# Design review: a nanobody against a pathogenicity locus protein

The target is a protein annotated as "Pathogenicity locus", and the sequence used here may be a single domain of it.

Target sequence: MQQRTALPFPPPSRYIPPMSKTESIRNLKRIPGVGPSLSEDLYRLGFTSVSALADQDPQAMYDRLMELEGCHVDRCVLYVFRCAVYFASETQHDPARLKWWNWKDQS

Starting nanobody: QWQLVESGGGLVQAGGSLRLSCTASGFTLDNYLGGWYRQTAGNEREWVAFINFFNITHYADSVKGRFTISRDNAKNTVYLQMNSLKPEDTAVYYCATWEWDDLDEPSWGQGTPVTVSS

The site includes a helical face, where the target's L45, L65 and L68 lie among the charged R44, R64, E67 and E69. Its loops add G46, F47 and the stretch from Y15 to P18.

Numbering runs sequentially along each chain and follows no antibody scheme. Every structure and outcome here is computed rather than measured, with each effect reflecting how a predicted interface is rated.

## CDR2 and CDR3 on the helical face

The first variant combines N to L at position 52 with W to P at position 100, and it ranks far worse than the start. In CDR2, N52 hydrogen-bonds to the backbone of target G46, while W100 in CDR3 lies against target R44, L45, L65, L68 and E69. The variant cannot be placed reliably on the target. Leucine lacks a polar side chain and proline lacks a broad ring face, so either edit could be responsible.

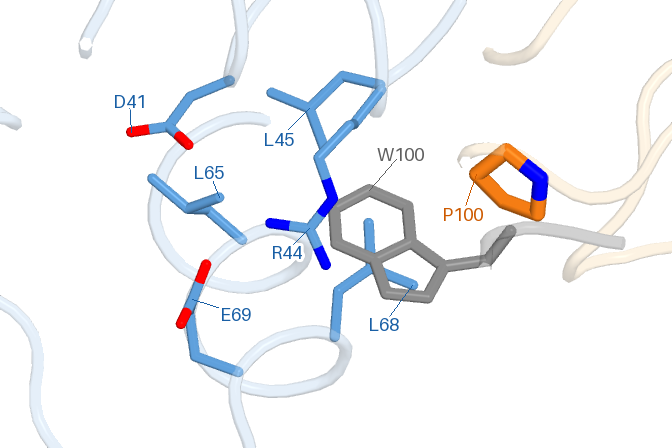
W to P at position 100 near target R44, L45, L65 and L68, with the old side chain gray, the new one orange and target residues blue. Dashes in these pictures mark polar contacts in a single prediction; the text goes by what most predictions agree on, which may be fewer bonds.

Pairing W to I at position 100 with D to V at position 104 is also strongly disfavored by the calculation. No dependable binding arrangement emerges. The binder's D104 only grazes target R14, which suggests that the greater cost is replacing tryptophan with a smaller side chain, even a hydrophobic one.

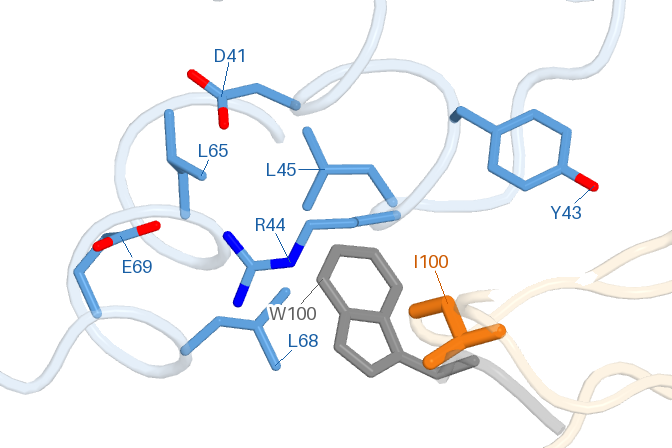
W to I at position 100, beside target R44, L45, L65 and L68.

With F to W at position 54 and H to Q at position 58, both in CDR2, the nanobody is much less likely to bind, by the model. F54 nestles among target L45, F47, A60, M61 and R64, whereas H58 just brushes target T48 and A52. Tryptophan may be too large for that pocket, but the variant's placement is uncertain and neither edit is tested alone.

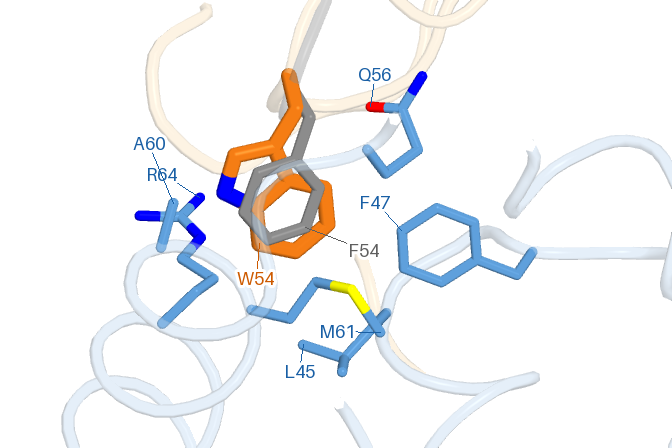
F to W at position 54, among target L45, F47, A60, M61 and R64.

W to P at position 100, together with L to E at position 103, ranks far worse, so the start remains the running best. L103 in CDR3 rests against target Y43 and R44, and both edits therefore remove nonpolar surface around that arginine. This is a plausible cause, though the model offers no trustworthy complex to inspect.

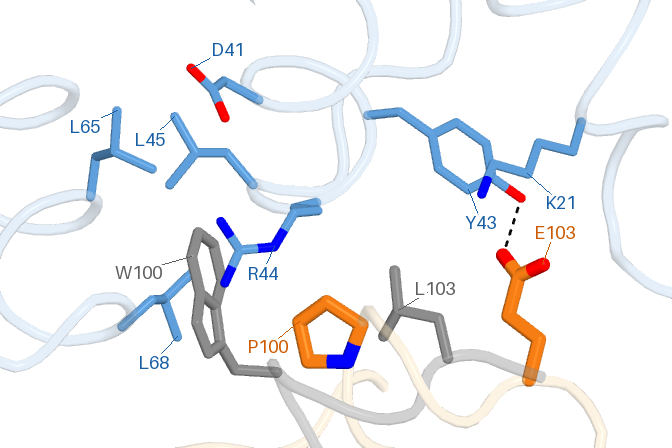
W to P at position 100 and L to E at position 103, with target Y43, R44, L45 and L68.

## CDR1 and the edge of CDR2

D to N at position 30 plus N to Y at position 31 is favored by the calculation, and the variant becomes the running best. In CDR1, position 30 keeps its backbone hydrogen bond to target R64 and adds one through its side chain. Position 31 gives up its bond to R64 but stays against target L68, a suitable partner for an aromatic ring. The binder also shifts on the target, so the gain cannot be assigned to either edit.

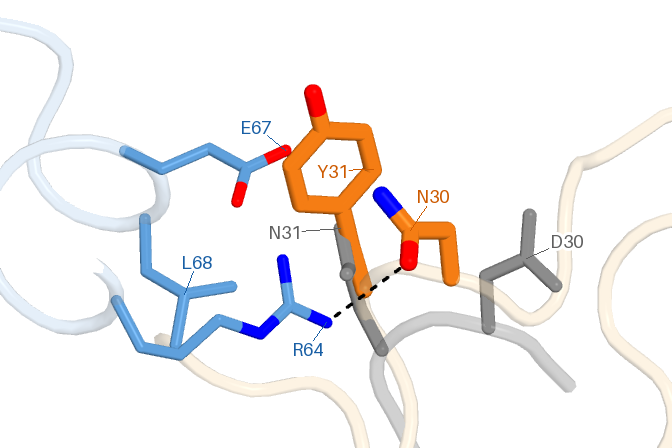
D to N at position 30 and N to Y at position 31, near target R64, E67 and L68.

On that background, I to V at position 56 ranks far better and is carried forward. This CDR2 residue meets target Q56 as isoleucine, and both A52 and Q56 as valine. Elsewhere, binder W100 gains a backbone hydrogen bond to target R44. Removing a single carbon may let the whole binder settle more snugly.

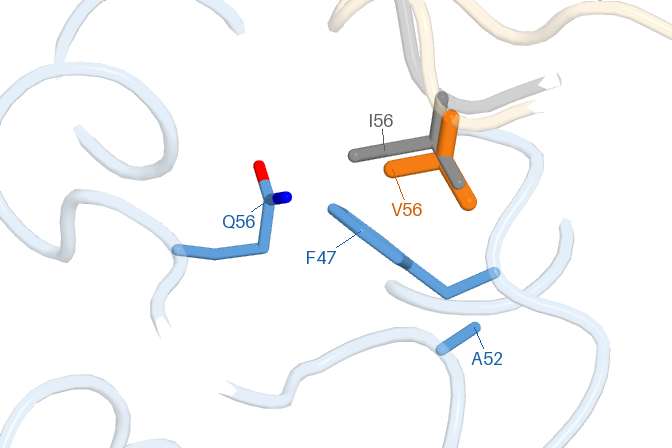
I to V at position 56, next to target F47, A52 and Q56.

The calculation strongly disfavors L to F at position 33 combined with V to I at position 56. L33 in CDR1 sits against target I16 and G46, and the variant has no reliable fit. Restoring isoleucine undoes the previous gain, so the phenylalanine's share of the loss is unclear here.

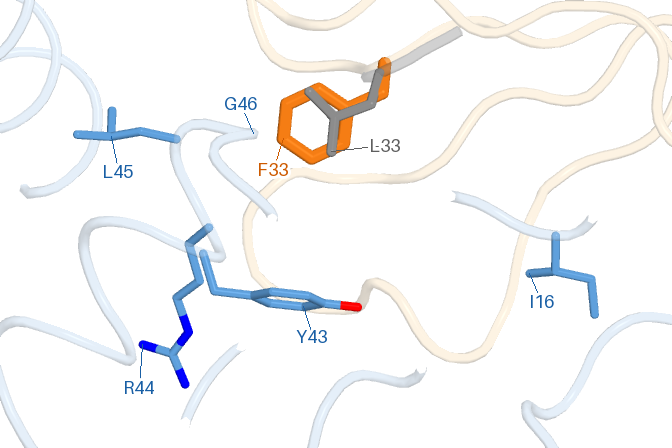
L to F at position 33, with target I16, L45 and G46.

N to D at position 30 with D to E at position 101 ranks about the same, and neither edit is kept. Position 30 retains its backbone bond to target R64, which needs no particular side chain. Either acid at position 101 in CDR3 only skims target R44. Binder Y31's neighbor in the interface, F53, loses contact with R64 at no evident cost.

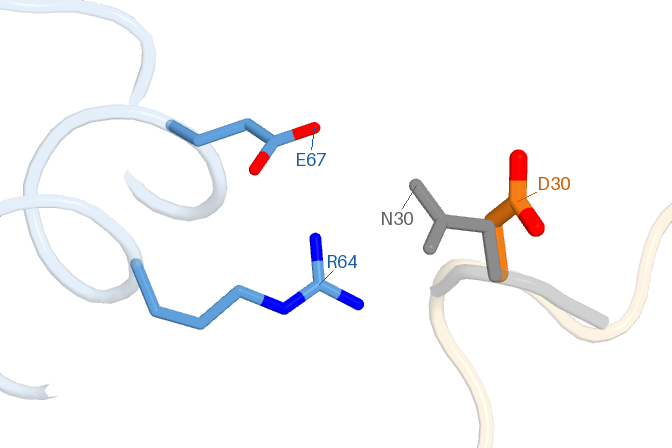
N to D at position 30, beside target R64 and E67.

T to D at position 28 leaves the ranking essentially unchanged, and the running best stands. Neither residue at this CDR1 position makes lasting contact with the target. The backbone bond from binder W100 to target R44 disappears, suggesting that this bond alone is not decisive.

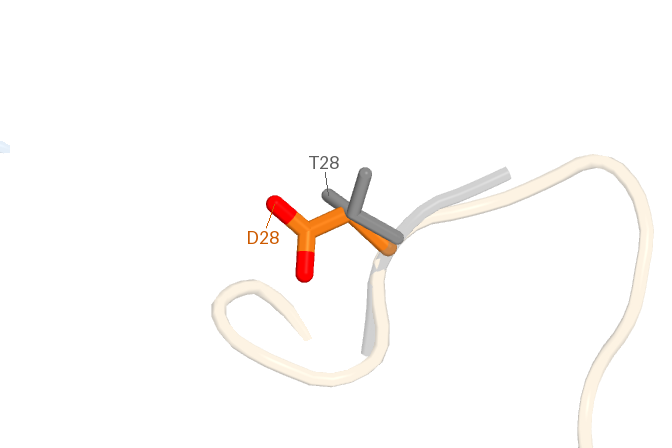
T to D at position 28, with no target residue near enough to draw.

A variant carrying N to Q at position 30 and L to F at position 33 is far less likely to bind, by the model. Its position on the target is unresolved. A longer amide near target R64 or a bulkier ring near target I16 and G46 could each disturb CDR1.

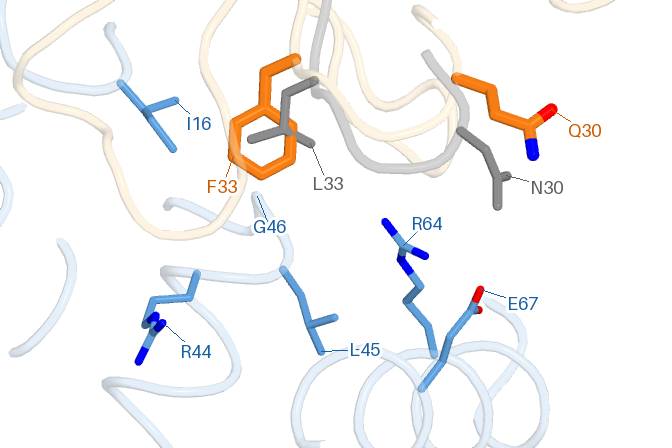
N to Q at position 30 and L to F at position 33, with target I16, G46 and R64.

## Around the target's R44 and L68

H to S at position 58 and W to E at position 100 together rank far worse. In the running best, H58 touches target P18, while W100 covers target R44, L65, L68 and E69 and hydrogen-bonds to the backbone of L68. The variant yields no credible complex. Glutamate would bring a negative charge beside those leucines and E69, a likely penalty, although the serine may contribute.

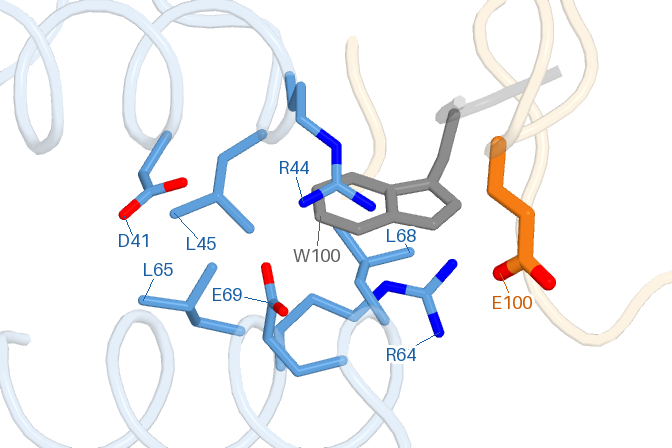
W to E at position 100, among target R44, L65, L68 and E69.

N to G at position 55 with L to D at position 103 is heavily disfavored by the calculation. Position 55 in CDR2 has no stable target contact before or after. D103 trades leucine's packing against target Y43 and R44 for a salt bridge to target K21, but it also approaches the like charge of target E40. Binder W98 loses target P17, and W100 loses its backbone bond to R44. The salt bridge apparently cannot offset the repulsion and lost packing.

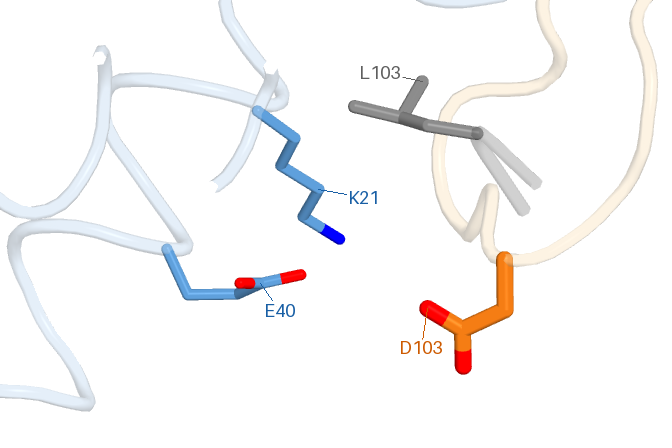
L to D at position 103 near target K21 and E40, with the old binder overlaid on the new pose.

Combining T to D at position 28 with F to Y at position 53 makes binding more likely, by the model, and both edits enter the running best. D28 still has no steady target partner, and Y53 in CDR2 lies against target L45, R64 and L68 just as phenylalanine does. Because the edit at 28 is neutral alone, tyrosine is the probable source of the gain. The contacts do not show why.

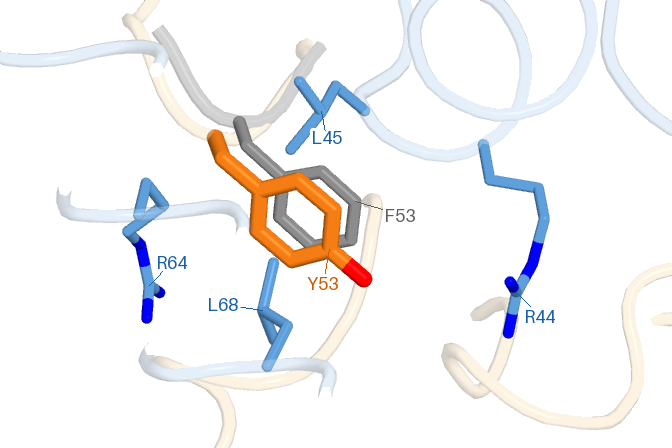
F to Y at position 53, beside target L45, R64 and L68.

## Between the target's Y15 loop and Y43 helix

L to W at position 103 alongside D to W at position 104 ranks far worse. W103 keeps contact with target Y43 and R44 and reaches K21, but W104 gives up aspartate's contact with target Y15 and scarcely meets R14. Although binder W100 gains a hydrogen bond to target E69, binder Y31, L33 and F50 lose target L68, I16 and P17, respectively. The added bulk in CDR3 may pry the other loops away.

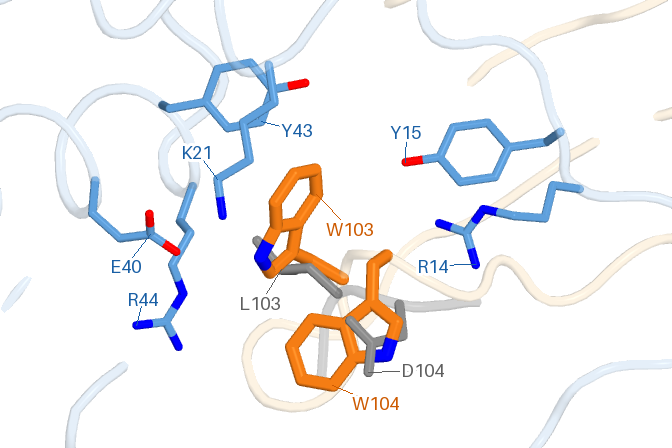
L to W at position 103 and D to W at position 104, with target R14, Y15, K21, Y43 and R44.

On its own, L to F at position 33 is strongly disfavored by the calculation. The ring keeps target I16 and G46 and adds L45. However, binder N30 loses a hydrogen bond to target R64, and binder W100 loses both its backbone bond to target R44 and its contact with L65. The extra local packing seems to come at the expense of the wider fit, which may also help explain the earlier variants with F33.

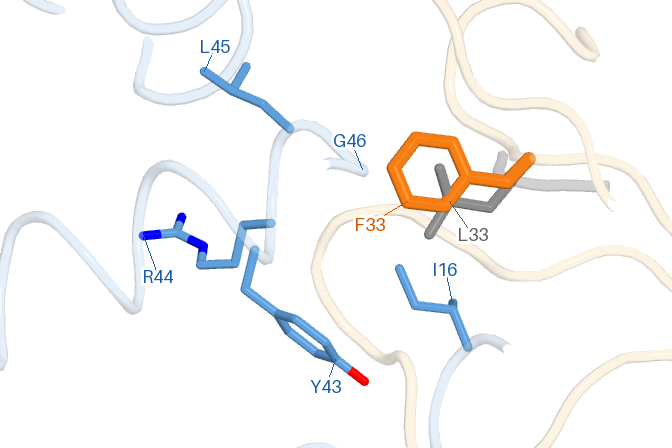
L to F at position 33, near target I16, R44, L45 and G46.

With V to I at position 56 and L to T at position 103, the design ranks far worse and finds no convincing placement. V56 now only lightly touches target F47, A52 and Q56, yet the earlier single edit shows a strong preference for it over isoleucine. Threonine also offers target Y43 and R44 less nonpolar surface than leucine, so both edits may cost something.

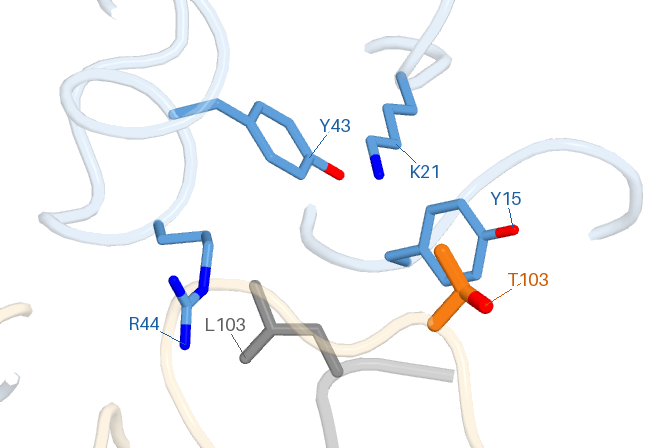
L to T at position 103 near target Y43 and R44, with the variant overlaid on the earlier design's pose.

## The whole interface

The overall best design carries D28, N30, Y31, Y53 and V56. It ranks far better than the start, and its interface is predicted with confidence.

Final nanobody: QWQLVESGGGLVQAGGSLRLSCTASGFDLNYYLGGWYRQTAGNEREWVAFINYFNVTHYADSVKGRFTISRDNAKNTVYLQMNSLKPEDTAVYYCATWEWDDLDEPSWGQGTPVTVSS

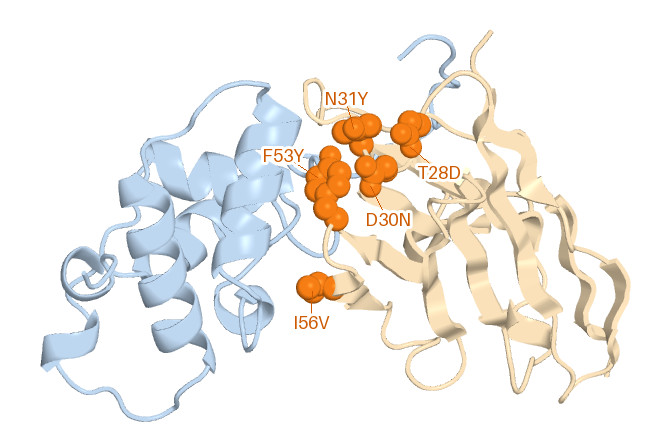
The final complex, with the target pale blue, the binder pale orange and side chains that differ from the start as orange spheres.

The predictions favor a binder that covers the target's helical face with aromatic rings: W100 across R44 and the leucines, F54 in the pocket by F47, and Y31 and Y53 against L68. Binder W47, F50 and W98 cover the target loop around P17. Polar contacts complete the modelled interface, linking binder N30, Y31, N52 and D101 to target R64, E67, G46 and R44, respectively.

Around those rings, the calculation prefers modest aliphatic side chains: leucine at 33 and 103, and valine at 56. Positions 28, 30 and 101 appear to tolerate some substitution. The clearest things to avoid are phenylalanine at 33 and isoleucine at 56, each isolated by a single edit. Replacing N52, F54, W100 or L103 is also disfavored in every variant that does so, though that evidence comes only from paired edits.